Design review of a minibinder against tRNA 2-selenouridine synthase

The target is the rhodanese domain of tRNA 2-selenouridine synthase from Nitrosomonas europaea.

Target sequence: FIADTPLIDVRAPVEFTQGSLPGAVNLPILNDEERALVGTTYKQQGSEAAIKLGYEMVSGSVKQNRLQQWLDFIHQHPRAILYCFRGGKRSQITQQWLRDTGIDSPLITGGYKRARQFLISTID

Starting binder: SLAEAKAAKKIKNLIIASAKEAFDILEANGGKESKDVQKQIAKVFRRLVREAKKVDPNVDVKDILDHAKFLVAMMMDIKDDDDNQ

The two are predicted to dock like this:
């Protein structure tokens, strides 16, 4: 297994529990309730409504609290690699965007703004 | 201030619209990212940056792009789950 490269799984907790890479830590972008709400909104009202709701859910203090969890973990494991991965047709885009981020050993300094940018860029 | 709030709302709407457009492009191509699809999405994000700078020339370009990419990734994850049910 990847012994010296900690992995961050950004999927919802229920998805992480159902299957994840060995040794990964779950630091979800959306919690289970938020994920369910966005998913329901998508089914009932379409993608634009779901995107708008997602924007609102990850803004402000909620985003700051989640970024602090990431900062805490990254300070303890500065070489951590983030992933958003699910088996299926669309997982290739997520995997490619993770590879494109190049999260090899950058120290995140410079406070909340840099940690937020790091988190957002590594999800893609 | 009111002016700052109006600028933030305009940038929010640009991010949401750009994420929607990028997601629609991916959906139209079965969720696969070819070189042509990558070029189309790049055009969407370049337009986002250009339009956001018209609203606020000091906008944090990386932040708005990262936000838009996050929303696309979120929707691809939700759509993938929906397709597999």

All structures and binding outcomes here are computed predictions, not measurements.

1. D24Q/K62R changes the binder's Asp24, which grazes target Ser47, and Lys62, which has no steady contact. Against the parent (the best design so far, here the starting one), the predicted outcome is a wash. Neither new side chain engages the target, which probably explains the indifference.

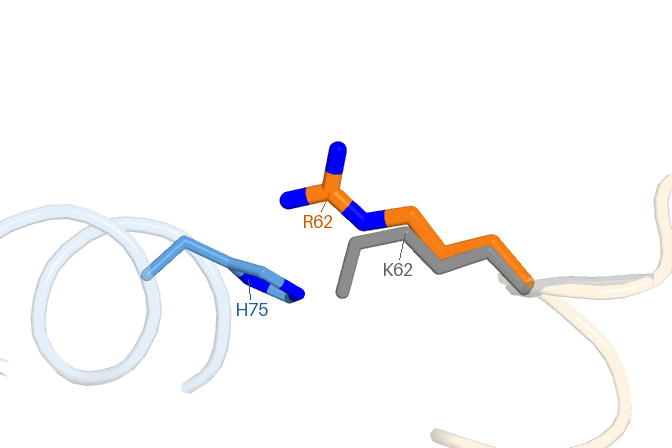
K62R near target His75, with the old binder overlaid on the new pose, the old side chain gray, the new one orange and target residues blue. In every panel, a dashed line is a polar contact in that particular model; the text goes by what most predictions agree on, which may be fewer bonds.

2. K62S shortens the same unengaged lysine in the binder's helix 3. The variant is predicted to bind comparably to the parent. The pose shifts, but serine finds no partner either, so length and charge here seem to matter little in this design.

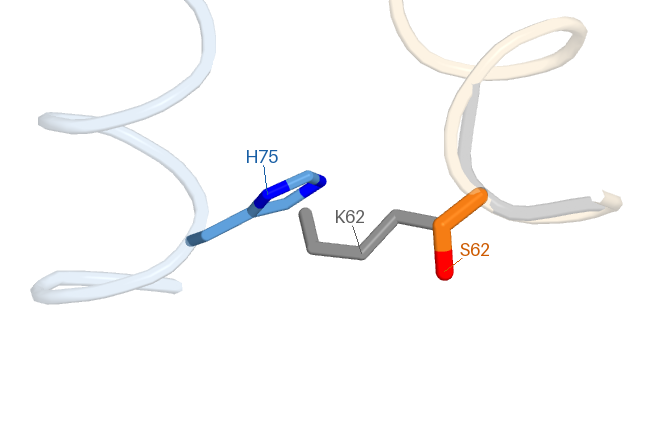
K62S near target His75, with the old binder overlaid on the new pose.

3. D66Q replaces a helix 3 aspartate that has no steady target contact. With this mutation, the binder likely ranks above the parent. Gln66 lightly touches target Lys63, Leu67, Trp97, Asp100 and Thr101, and binder His67 and Asp77 gain hydrogen bonds to target Val58 and Arg35. A longer, neutral amide may suit a spot near Asp100 better than another acid. D66Q is carried forward.

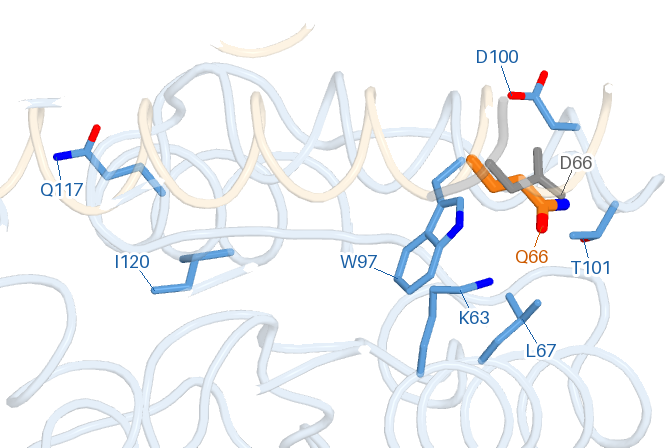
D66Q with target Lys63, Leu67, Trp97, Asp100 and Thr101.

4. I15T/D82F alters binder Ile15, which rests on target Tyr55, and Asp82, now only brushing target Tyr42 and Lys43. The resulting binder is modelled to be about as tight as the parent. Thr15 keeps the Tyr55 contact, and Phe82 packs against Tyr42 and Lys43. Both mutations may be neutral, or their effects may cancel.

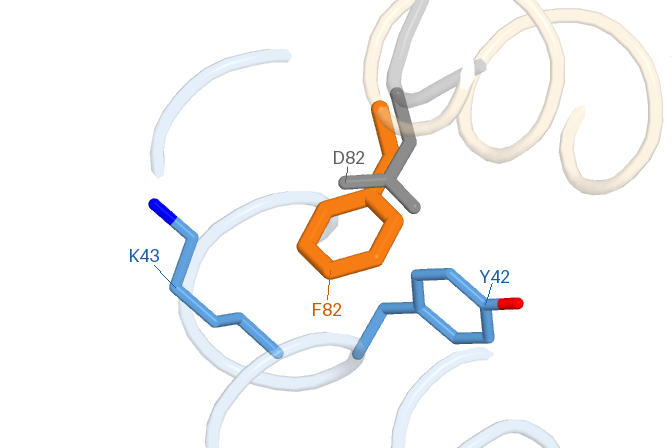
D82F with target Tyr42 and Lys43.

5. K20A/G31L removes binder Lys20, which hydrogen-bonds to target Ser47 and lies against Glu48 and Ile51, and loop Gly31, whose backbone bonds to target Lys89. Predicted affinity comes out behind the parent's. Ala20 reaches only Glu48, and Leu31 holds no steady contact. Either lost hydrogen bond could be responsible.

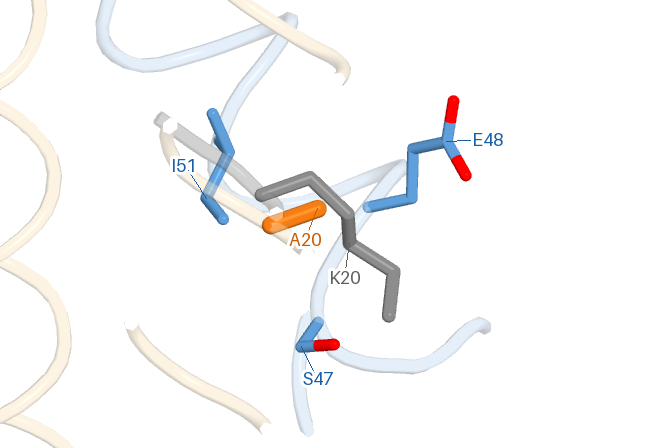
K20A with target Ser47, Glu48 and Ile51.

6. K12R swaps a helix 1 lysine that leans on target Tyr55 and forms a salt bridge with Glu56. Following this mutation, the binder is expected to bind as strongly as before. Arginine reproduces both interactions, as suits another long, positive side chain, and the parent stays.

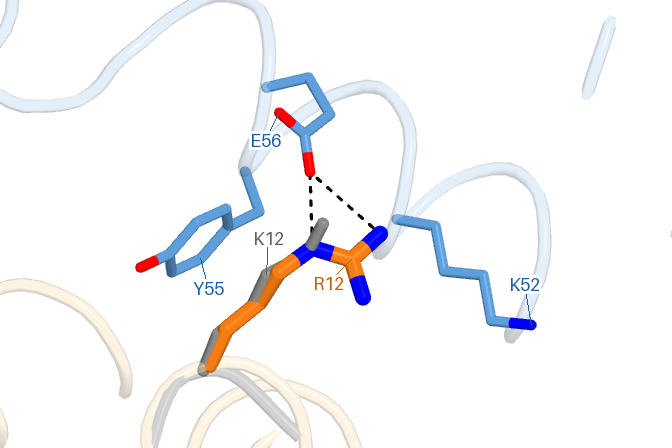
K12R with target Lys52, Tyr55 and Glu56.

7. M75F/D82I changes binder Met75, nestled among target Tyr42, Ser47, Ala50 and Ile51, along with the lightly engaged Asp82. The computed outcome relative to the parent is a loss. The pose shifts, and Phe75 trades Tyr42 and Ser47 for Val38, while Ile82 sits against Tyr42 and Lys43. A rigid ring may fit less well than flexible methionine, though Ile82 could share the blame.

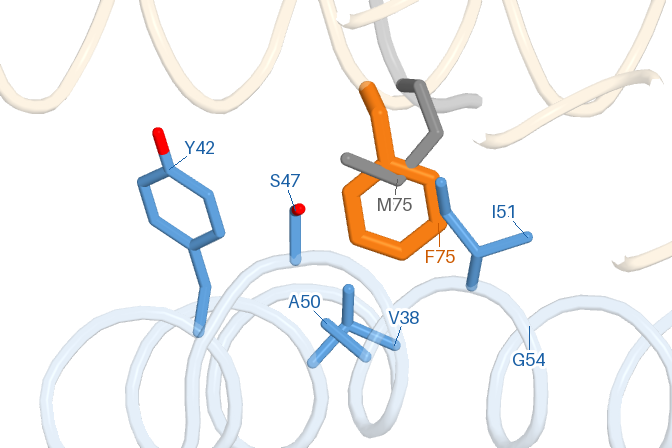
M75F with target Val38, Tyr42, Ser47, Ala50 and Ile51.

8. A73V enlarges a binder alanine that touches target Ile93. The variant is a comparable binder to the parent in the prediction. In a shifted pose, Val73 meets target Ile29 and Thr94 instead, apparently exchanging one small contact patch for another.

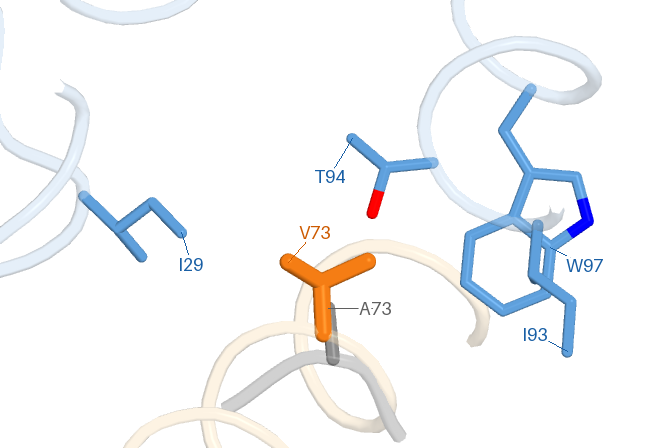
A73V with target Ile29, Ile93, Thr94 and Trp97.

9. K62N/H67K replaces binder Lys62, which in this parent hydrogen-bonds to the backbone of target Asp100, and His67, which contacts target Tyr55, Ser59 and Lys63 and bonds to the Val58 backbone. The binder likely ranks below the parent. Asn62 has no steady partner, and Lys67 touches only Val58. A positive charge near target Lys63 may be unwelcome, but both hydrogen bonds also vanish, so the cause is unresolved.

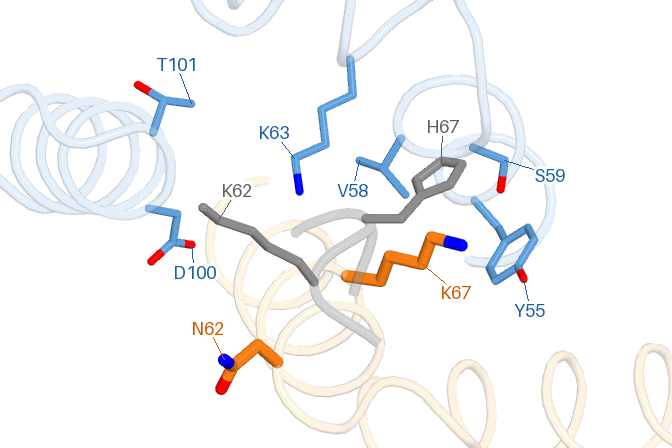
H67K and K62N with target Tyr55, Val58, Ser59, Lys63 and Asp100.

10. K12E reverses the charge of the binder lysine that contacts target Tyr55 and pairs with Glu56. The variant is predicted to hold the target about as tightly as the parent does. Glu12 still lies on Tyr55, despite the like charge of Glu56 nearby. Since lysine, arginine and glutamate perform alike, the salt bridge probably contributes little.

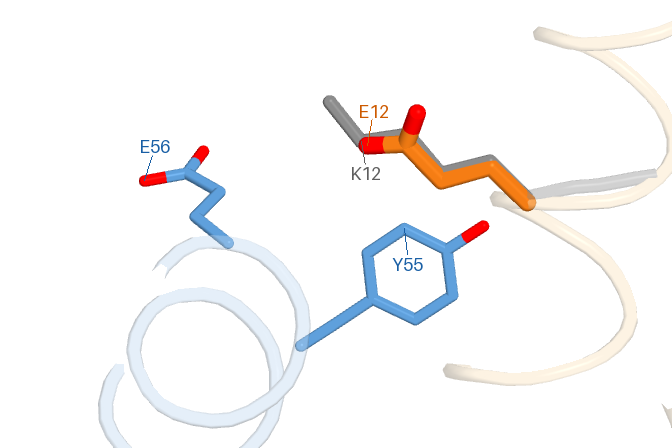
K12E with target Tyr55 and Glu56.

11. H67M/D82F changes binder His67, with its Val58 hydrogen bond and contacts to target Tyr55, Ser59 and Lys63, and Asp82, which skims target Tyr42 and Lys43. Predicted affinity comes out far ahead of the parent's. Met67 gives up the hydrogen bond but keeps the other three contacts, and Phe82 covers target Gly39, Tyr42 and Lys43. Binder Gln66 gains a hydrogen bond to target Lys63, and binder Glu33 a salt bridge to Lys89. Both new side chains are nonpolar and plausibly suit the tyrosine rings and lysine stems they meet. Round 4, where Phe82 brought no gain alongside I15T, hints that Met67 matters, but neither mutation is tested alone. Both are carried forward.

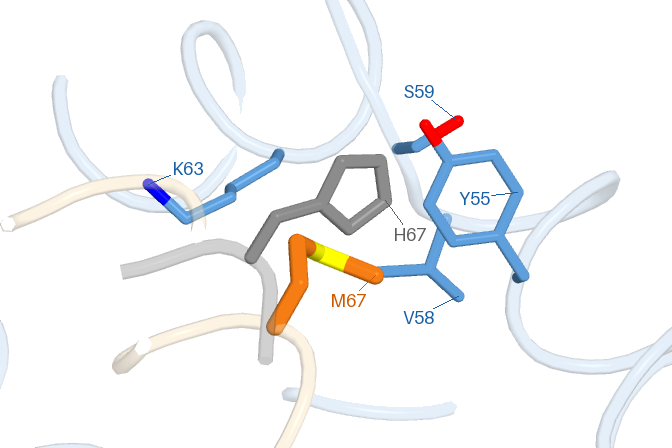
H67M with target Tyr55, Val58, Ser59 and Lys63.

12. K79H replaces a binder lysine that makes only glancing contact with target Tyr42. Following the mutation, the binder is predicted to bind far more weakly than the new parent. His79 and binder Ile78 both settle against Tyr42, while binder Met67 loses target Lys63. These modest changes do not explain so large a drop.

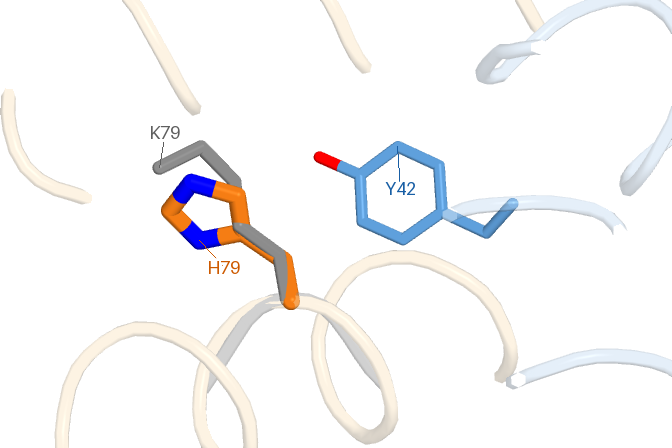
K79H with target Tyr42.

13. K79I puts a branched, nonpolar side chain in place of that same lysine beside target Tyr42. The predicted outcome against the parent is a loss. Ile79 also presses on Tyr42, so both substitutes add contact there and fare worse. Lysine's flexibility, charge or preference for helices may be what counts, though the contacts cannot say.

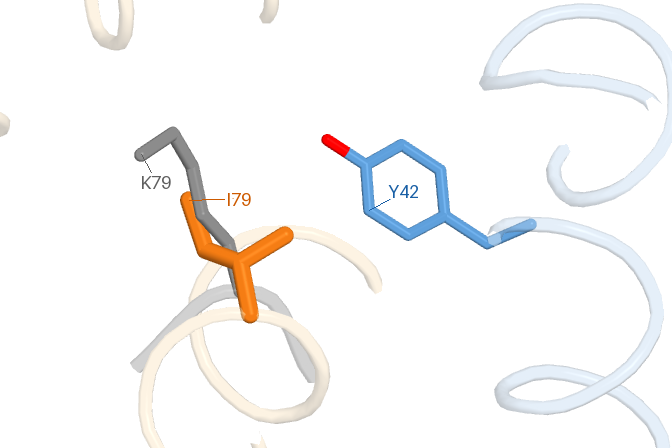
K79I with target Tyr42.

14. K20L/F70I changes binder Lys20, still bonded to target Ser47, and Phe70, which sits among target Ile29, Leu30, Val58, Ile93 and Trp97. The variant is modelled as a far weaker binder than the parent. Leu20 touches Ser47, Glu48 and Ile51 but cannot form the hydrogen bond. The pose shifts, and Ile70 keeps only Ile29 of the old partners, picking up target Leu67 and Trp70. Isoleucine is probably too small to replace the ring in this hydrophobic patch, although Lys20 was also removed in the losing round 5.

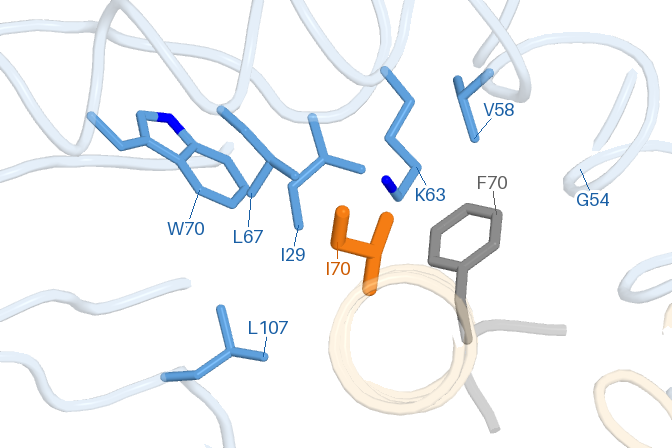
F70I with target Ile29, Val58, Leu67 and Trp70.

15. M75P replaces the binder methionine that spans target Tyr42, Ser47, Ala50 and Ile51. With it, the binder likely ranks far below the parent. Pro75 just reaches Ile51, the pose shifts, and binder Ile16 and Lys20 lose their holds on target Ile51 and Ser47, respectively. Proline removes most of the packing and probably distorts helix 3. Together with round 7, this suggests the site prefers a long, adaptable side chain.

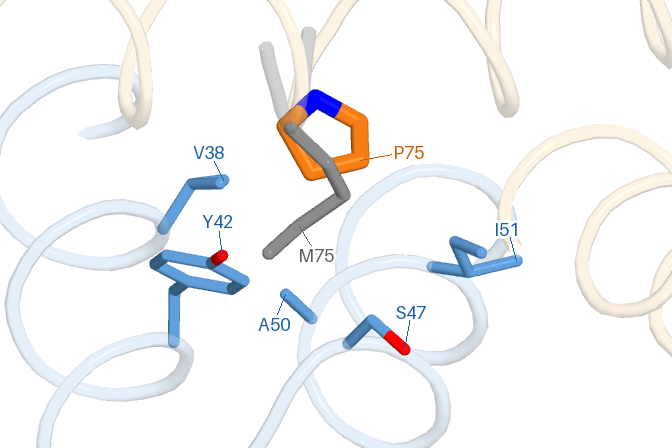
M75P with target Val38, Tyr42, Ser47, Ala50 and Ile51.

16. D63K/F82A alters binder Asp63, which forms a salt bridge with target Lys63, and Phe82, which covers target Gly39, Tyr42 and Lys43. The result is predicted to be a far looser binder than the parent. The binder's new lysine hardly touches its like-charged target counterpart, and Ala82 retains only Tyr42. Binder Gln66 also loses its hydrogen bond to target Lys63. The charge reversal, the missing ring or both could account for the fall.

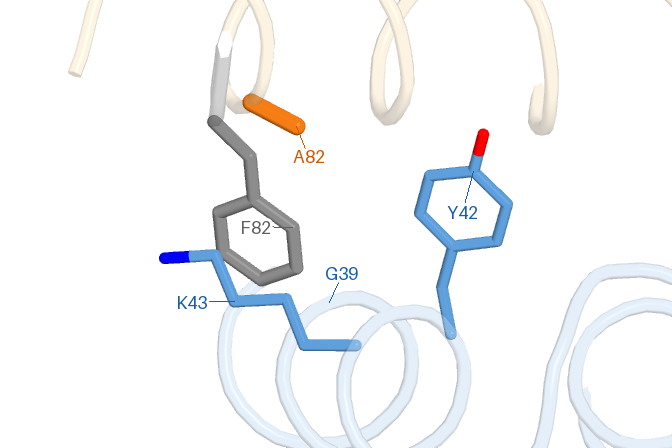
F82A with target Gly39, Tyr42 and Lys43.

17. N84D adds a negative charge near the binder's C-terminus, where Asn84 brushes target Arg86. Computed affinity comes out even with the parent's. Asp84 makes no steady contact, so it is perhaps too peripheral to pair with the arginine.

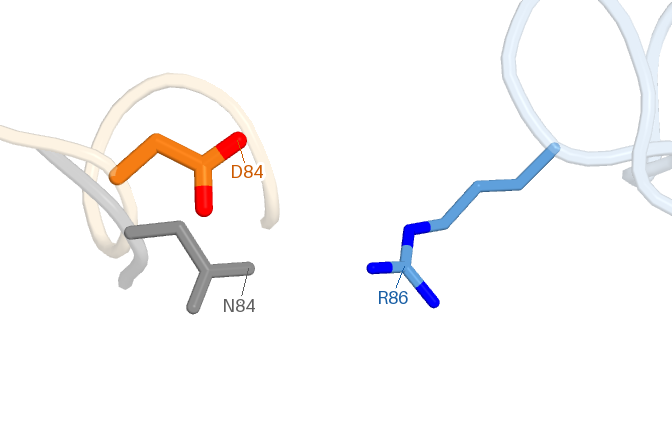
N84D with target Arg86.

18. L71N replaces the binder leucine that lies against target Ile51, Gly54 and Tyr55. Following this mutation, predicted binding is far weaker, and the variant cannot be placed on the target with confidence. Its contacts are therefore unknown, but a polar amide would likely be costly to bury against this nonpolar face of the target helix.

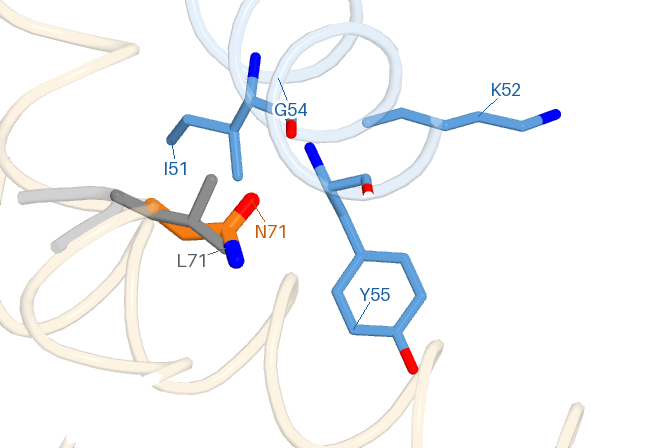
L71N overlaid on the earlier design's pose, with target Ile51, Lys52, Gly54 and Tyr55.

19. K69Y/A73T changes binder Lys69, which grazes target Ile93, and Ala73, which contacts target Lys89 and Ile93. The predicted outcome against the parent is a large loss. The pose shifts, leaving Tyr69 on target Phe118 and Thr73 on Ile29, and binder Phe70 loses Ile93. Valine at position 73 was tolerated in an earlier parent, so the bulky tyrosine or threonine's polarity may be at fault, but the pair does not separate them.

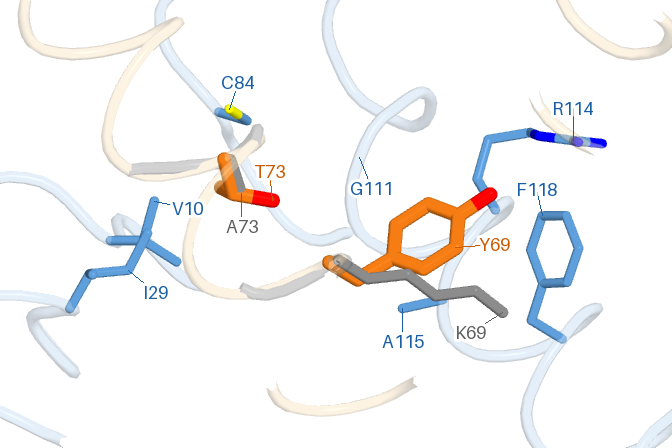
K69Y and A73T with target Ile29 and Phe118, the old binder overlaid on the new pose.

The best design is the one from round 11, carrying D66Q/H67M/D82F. It has a confidently modelled interface and is predicted to bind far better than the starting binder.

Final binder: SLAEAKAAKKIKNLIIASAKEAFDILEANGGKESKDVQKQIAKVFRRLVREAKKVDPNVDVKDILQMAKFLVAMMMDIKDDFDNQ

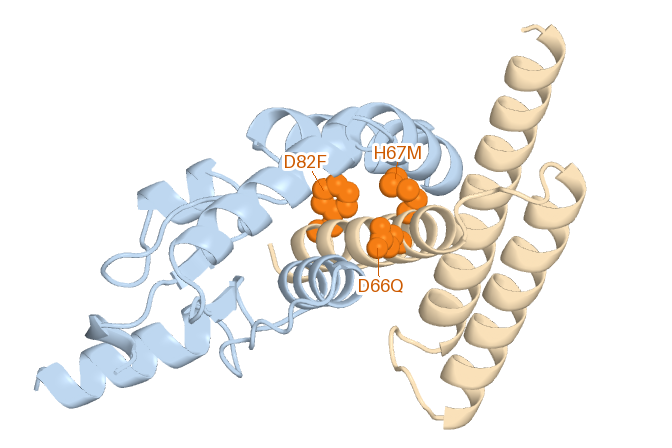
The final complex, with the target pale blue, the binder pale orange and side chains that differ from the start as orange spheres.

The predictions favor a nonpolar stripe along the binder's helix 3. The clearest needs are leucine at 71, against target Ile51, Gly54 and Tyr55, and flexible methionine at 75, between target Tyr42 and Ile51. Paired mutations also support methionine at 67, an aromatic ring at 70 for the patch around target Ile29 and Trp97, and phenylalanine at 82 over target Tyr42. Binder Met74 packs within this stripe but is untested.

Around the stripe, the predictions favor neutral glutamine at 66, which bonds to target Lys63 and Asp100 in the final model, and lysine at 79. Less certainly, they favor keeping binder Lys20 for target Ser47 and binder Asp63 for target Lys63. Binder Asp77, Asp80 and Asp81 pair with target Arg35, Arg86 and Arg90, though their value is untested. Binder positions 12, 24 and 84 appear tolerant. The changes to avoid are a polar residue at 71, proline at 75, histidine or isoleucine at 79 and, probably, smaller side chains at 70 and 82 or added positive charge near target Lys63.